# Side-chain replacements in a minibinder

The target is a sulfatase-modifying factor enzyme domain-containing protein from Methylobacteriaceae.

Target sequence: MQNYNVFCFRSIEGLCCAVPESRAVPPFLGSGRWAFGGKLGATGDAPRDFDDRAAETAVRFNGFYLFQTMDSRFH

Starting binder: PPSLADLTAEEKDLLRRAAETLREVAEANAEYNKEKGAYTAEYEANARENRRSIIRSFVRLFLRAAARRMQ

In silico complex, binder last:
């Protein structure tokens, strides 16, 4: 798993967006509706609902990966 | 087993707002990518599946909560 900066949607608890540290931050994350929520970088560190293969694919095609989690790190 | 009919008004409202937010993100990002020349069928298919996966995760979360309420 590569390293991600994780952004959380302010008004919907659990809605998060992962962006690889090596990639530009998509403009929609700068709208003020999203806040920086933390980092992910270790395979065993990812929330249960973070699908590593889906994330790799989404980053390839979209440059980011949207996911849902109730992990307390991202509240 | 619980169904969508067993969700609270608050849970249903959150699902509505999540779906709307995800569509807005998709629209904003698609417009940006079209302007940059990066919009493709593969992008659209993957983005749609990613949005569907998130909604399924919220639904799963709320169905578990409904099951606990029915015990």

Every structure and outcome here comes from computational prediction rather than measurement.

## Round 1

Problem: What does Y43→V, in the binder's second helix, do to binding?

Solution: It enhances predicted binding and becomes the baseline. Tyrosine rests against target N62, whereas valine hydrogen bonds to it through its own backbone. Binder N29 also gains a hydrogen bond to that asparagine, so the smaller side chain may let both helices settle around it.

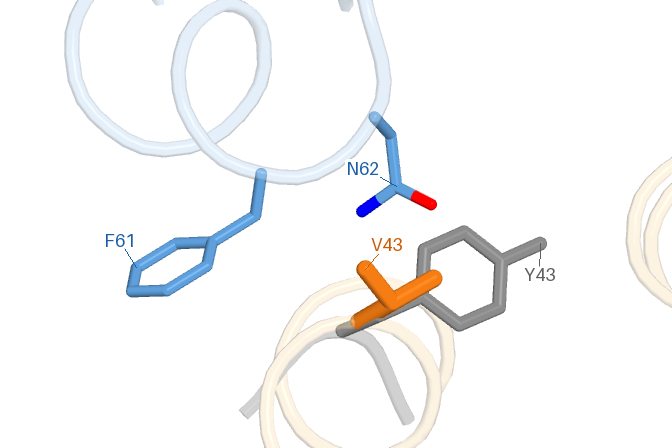
Y43→V beside target F61 and N62, with the old side chain gray, the new one orange and target residues blue. Throughout, dashed lines are the polar contacts of just the one model drawn; some don't hold up in repeat predictions, and the text doesn't count them.

## Round 2

Problem: How does V43→E/A47→S alter the way the binder recognises the target?

Solution: Predicted recognition is about the same, so the baseline stays. Glutamate keeps the backbone bond to target N62 and adds contact with target F61, but binder N29 loses its hydrogen bond, perhaps cancelling the benefit. Serine, like alanine, only grazes target N62.

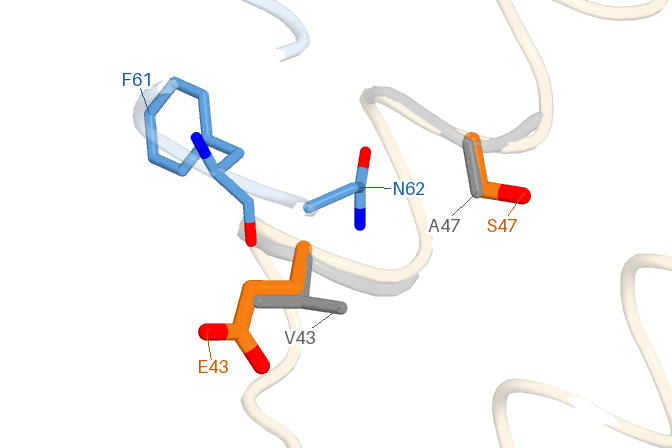
V43→E/A47→S beside target F61 and N62.

## Round 3

Problem: What is the call on I54→R: keep, cut or indifferent?

Solution: Cut; predicted binding is far worse. Isoleucine in the second helix nestles against target L15, L66 and F67, while the arginine variant has no reliable placement. Burying a long, charged side chain in that greasy patch is probably costly.

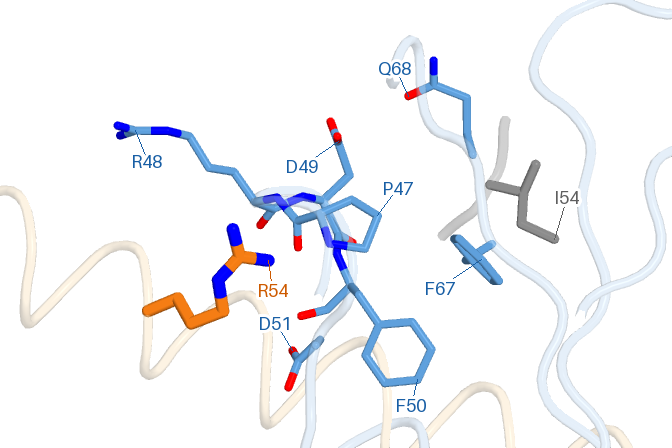
I54→R overlaid on the earlier pose, near target residues including D49, F67 and Q68.

## Round 4

Problem: Say N50→Q goes into the second helix. Gain, loss or no real change?

Solution: A predicted gain, and a new baseline. Glutamine preserves the hydrogen bond to the backbone of target L66 but leans on target A58 instead of L66. Its extra reach may suit the site, even though binder F58 loses contact with target L15.

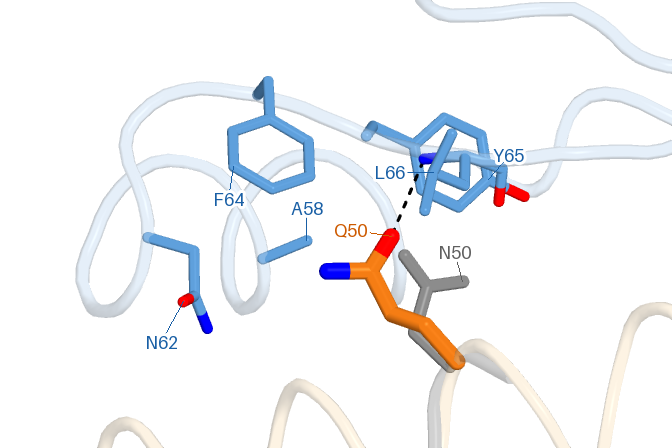
N50→Q among target A58, N62, F64, Y65 and L66.

## Round 5

Problem: Which word fits binding with R17→F/S57→F: stronger or weaker?

Solution: Much weaker, in the prediction. Binder R17 hydrogen bonds to the backbone of target S11, and binder S57 touches target Q68. With two phenylalanines, no trustworthy complex emerges. The lost hydrogen bond donor or the added bulk at 57 could be responsible.

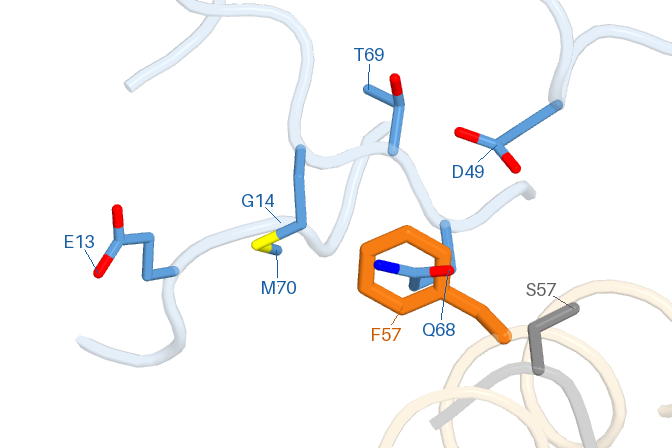
S57→F overlaid on the earlier pose, near target residues including G14, Q68 and M70.

## Round 6

Problem: What effect does E42→M/V43→P have on binding?

Solution: It severely impairs predicted binding, and the binder shifts position. Methionine gives up glutamate's contact with target F61. Proline touches that ring instead, but binder positions 43 and 29 both lose their hydrogen bonds to target N62. Proline may distort the second helix, though its effect is not isolated.

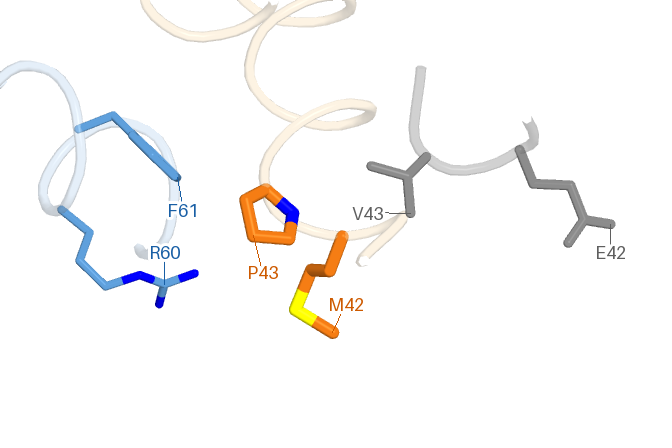
E42→M/V43→P near target R60 and F61, with the old binder overlaid on the new pose.

## Round 7

Problem: How does L14→F, in the first helix, alter recognition?

Solution: Modelled recognition is essentially unchanged, and leucine stays. Either side chain lies against target I12, which seems to accept both hydrophobic shapes. Contacts appear elsewhere, including binder L22 with target L15, while binder N46 parts from target A58.

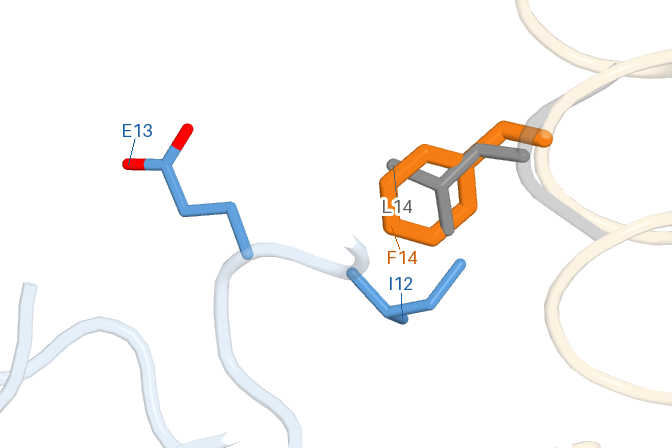
L14→F beside target I12 and E13.

## Round 8

Problem: Keep, cut or indifferent: where does E42→I land?

Solution: Cut; computed binding falls sharply. Glutamate lies against target F61, whereas the isoleucine variant cannot be placed with confidence. A hydrophobic residue might seem a natural partner for that ring, but glutamate's flexibility or charge may matter more here.

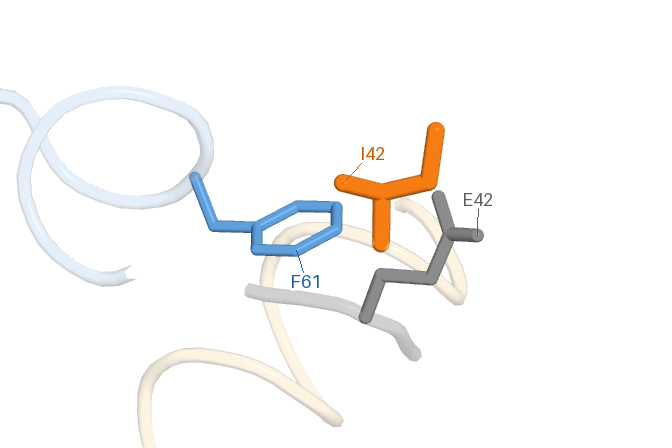
E42→I overlaid on the earlier pose beside target F61.

## Round 9

Problem: Suppose the binder carries E24→Q/Q50→F. Gain, loss or no real change?

Solution: A large predicted loss, with no dependable bound structure. Neutral glutamine cannot reproduce binder E24's salt bridge to target R33, and phenylalanine lacks the amide that likely links binder Q50 to the backbone of target L66. This round cannot separate the two effects.

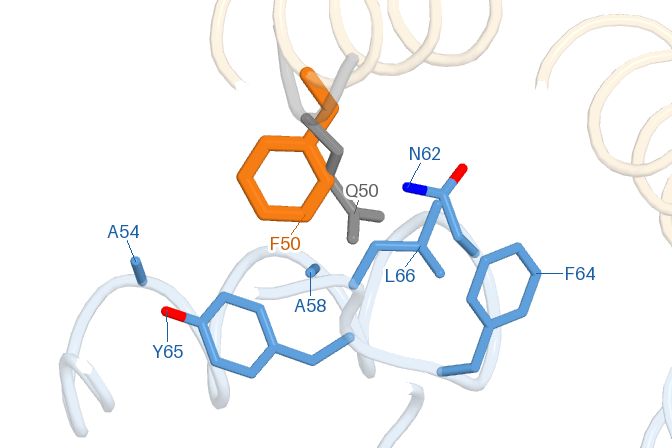
Q50→F among target residues including A58, N62, F64 and L66.

## Round 10

Problem: Is binding stronger or weaker with E24→K/L61→F?

Solution: Far weaker, as modelled, and the binder's placement becomes uncertain. Lysine puts a positive charge where glutamate pairs with target R33, making repulsion plausible. Phenylalanine could also fit poorly where leucine meets target M70.

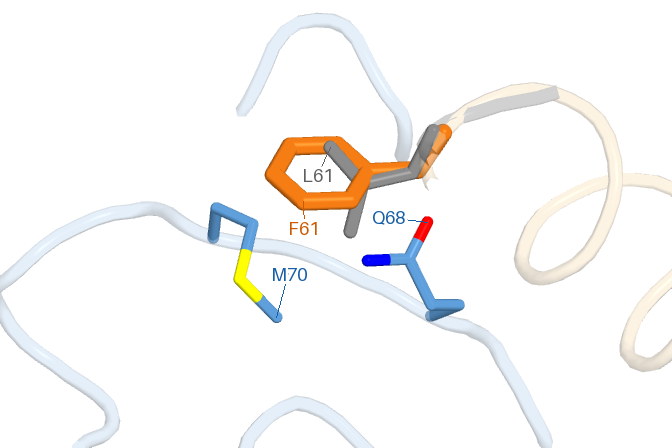
L61→F overlaid on the earlier pose beside target Q68 and M70.

## Round 11

Problem: What does V25→I do to binding?

Solution: It greatly impairs predicted binding. Valine in the first helix sits against target F28, and adding just one methyl group leaves no convincing complex. The space may be too tight for anything larger, although the contacts alone do not explain so steep a drop.

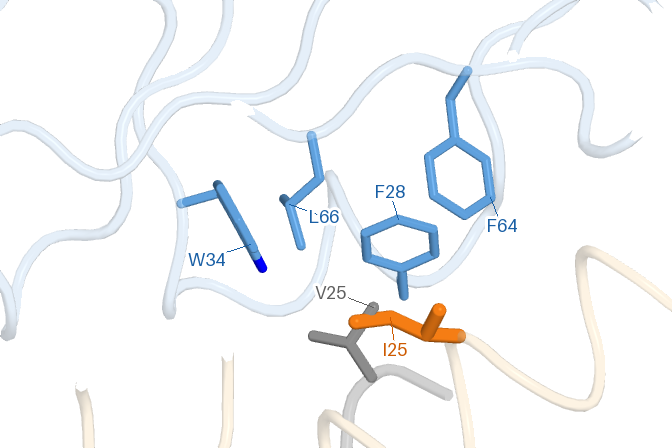
V25→I among target F28, W34, F64 and L66.

## Round 12

Problem: How does recognition respond to R17→W/S57→Q?

Solution: Predicted recognition worsens greatly. The baseline's contacts with target S11 and Q68 give way to an unresolved arrangement. As in round 5, an aromatic ring at binder position 17 accompanies a larger residue at 57, so neither can be blamed alone.

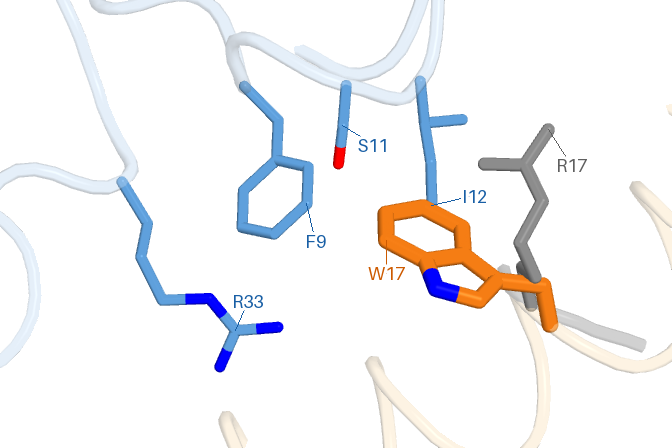
R17→W overlaid on the earlier pose near target F9, S11, I12 and R33.

## Round 13

Problem: What is the verdict on E24→R: keep, cut or indifferent?

Solution: Cut; binding is expected to be far worse. The glutamate that pairs with target R33 becomes another arginine, and no reliable docking remains. Repulsion between like charges is the likely cause, consistent with the lysine variant in round 10.

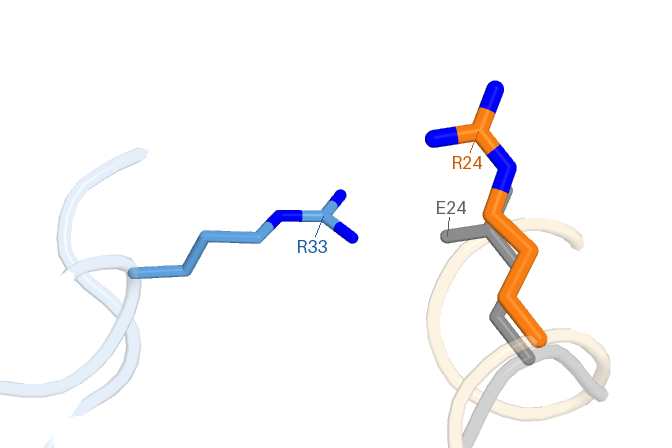
E24→R overlaid on the earlier pose beside target R33.

## Round 14

Problem: Say the replacement is E24→N. Gain, loss or no real change?

Solution: No real change is predicted, and glutamate stays. Asparagine loses the salt bridge to target R33 and makes no lasting contact, while binder F58 picks up target I12. The bridge therefore looks dispensable, which casts suspicion on Q50→F in round 9 without proving it responsible.

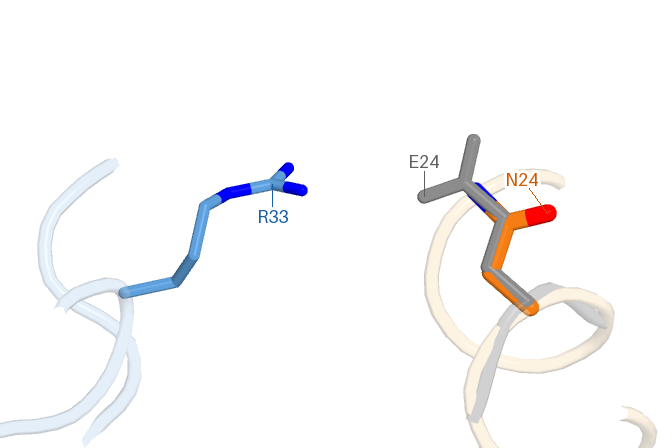
E24→N beside target R33.

## Round 15

Problem: Stronger or weaker: which describes binding with N33→Q/I54→V?

Solution: Stronger, by prediction, and both replacements enter the baseline. In the first helix, asparagine only brushes target N62, whereas the longer glutamine hydrogen bonds to its backbone. Valine keeps target L66 and F67 but releases L15, and binder F58 now meets target G14 and L15. The new bond, the repacking or both may account for the gain.

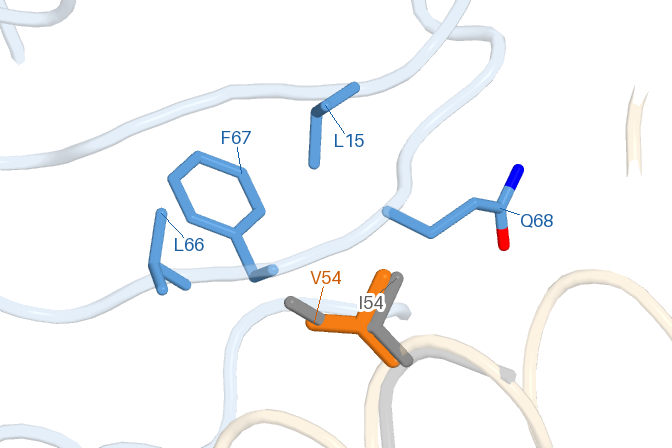
I54→V among target L15, L66, F67 and Q68.

## Round 16

Problem: What does A47→L, in the second helix, do to binding?

Solution: It leaves predicted binding about level, so the baseline holds. Alanine scarcely reaches target N62, while leucine makes contact with target F64. Binder A18 meanwhile loses target I12, possibly offsetting the added hydrophobic contact.

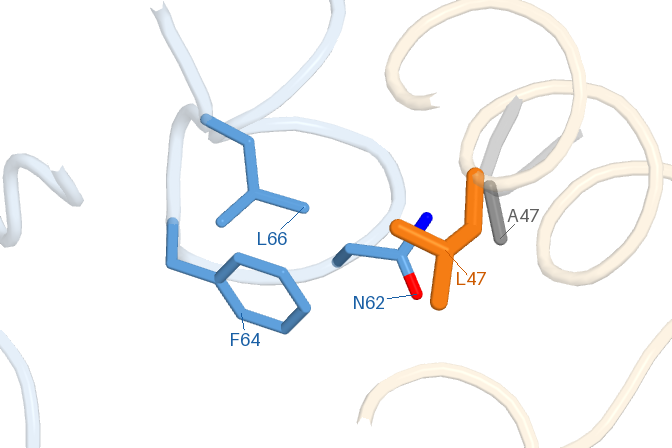
A47→L near target N62, F64 and L66.

## Round 17

Problem: How does R51→E alter recognition of the target?

Solution: Computed recognition hardly moves, and arginine stays. Neither side chain at this second-helix position engages the target consistently, which probably explains why reversing the charge matters so little.

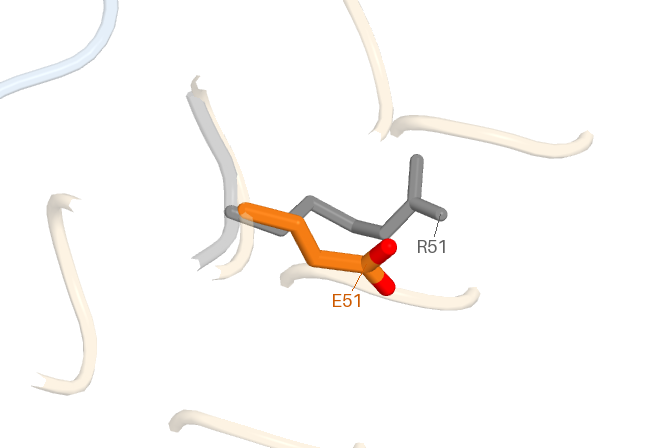
R51→E, with no target residue close enough to draw.

## Round 18

Problem: Keep, cut or indifferent for R17→L/A47→S?

Solution: Cut; predicted binding is much worse, and the binder moves. Leucine touches target R33 in place of arginine's contacts with target S11 and I12. Serine hydrogen bonds to target N62, but binder N29 no longer does. Binder L14 and A18 lose target I12, and new contacts, including a salt bridge from binder E20 to target R33, fail to compensate. Since A47→S is tolerated in round 2, losing arginine is the likelier cause, though the backgrounds differ.

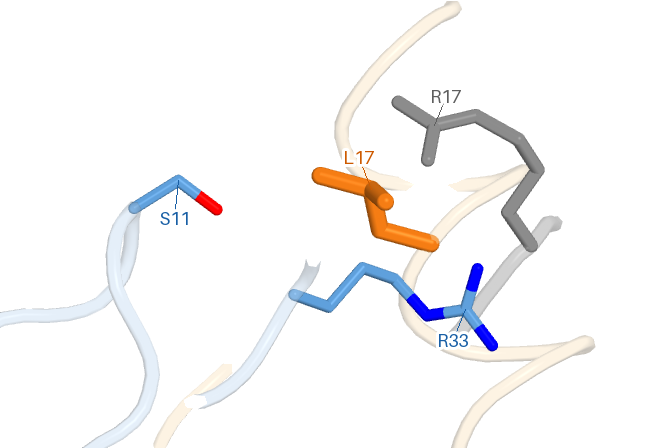
R17→L near target S11 and R33, with the old binder overlaid on the new pose.

## What this target wants

The best design carries N33→Q/Y43→V/N50→Q/I54→V. It is predicted to bind far better than the start, with a confidently modelled interface.

Final binder: PPSLADLTAEEKDLLRRAAETLREVAEANAEYQKEKGAYTAEVEANAREQRRSVIRSFVRLFLRAAARRMQ

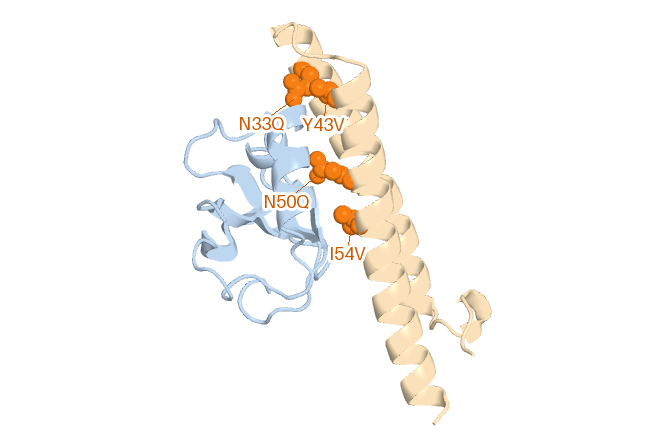
The whole final complex, with the target pale blue, the binder pale orange and side chains that differ from the start as orange spheres.

The predictions favor compact hydrophobic residues at the centre of the interface: binder V25 against target F28, and binder V54 against target L66 and F67. Larger ones lie further along, with binder L14 on target I12, binder F58 on target G14, L15 and Q68, and binder L61 on target M70.

They also favor amides that can reach target N62 and the nearby backbone. Binder N29, Q33 and N46 all hydrogen bond to that residue, as does the backbone of binder V43, where valine is preferred to tyrosine. Binder Q50 bonds to the backbone of target F64 and L66. Glutamate is worth retaining at binder position 42, and probably arginine at 17, although the evidence for the latter comes only from paired replacements.

On the binder, there is room for phenylalanine at 14, asparagine at 24, leucine at 47 or glutamate at 51. The predictions argue against positive charge at 24 or 54 and isoleucine at 25 or 42, and, less certainly, against proline at 43, an aromatic ring at 50 and extra bulk at 57.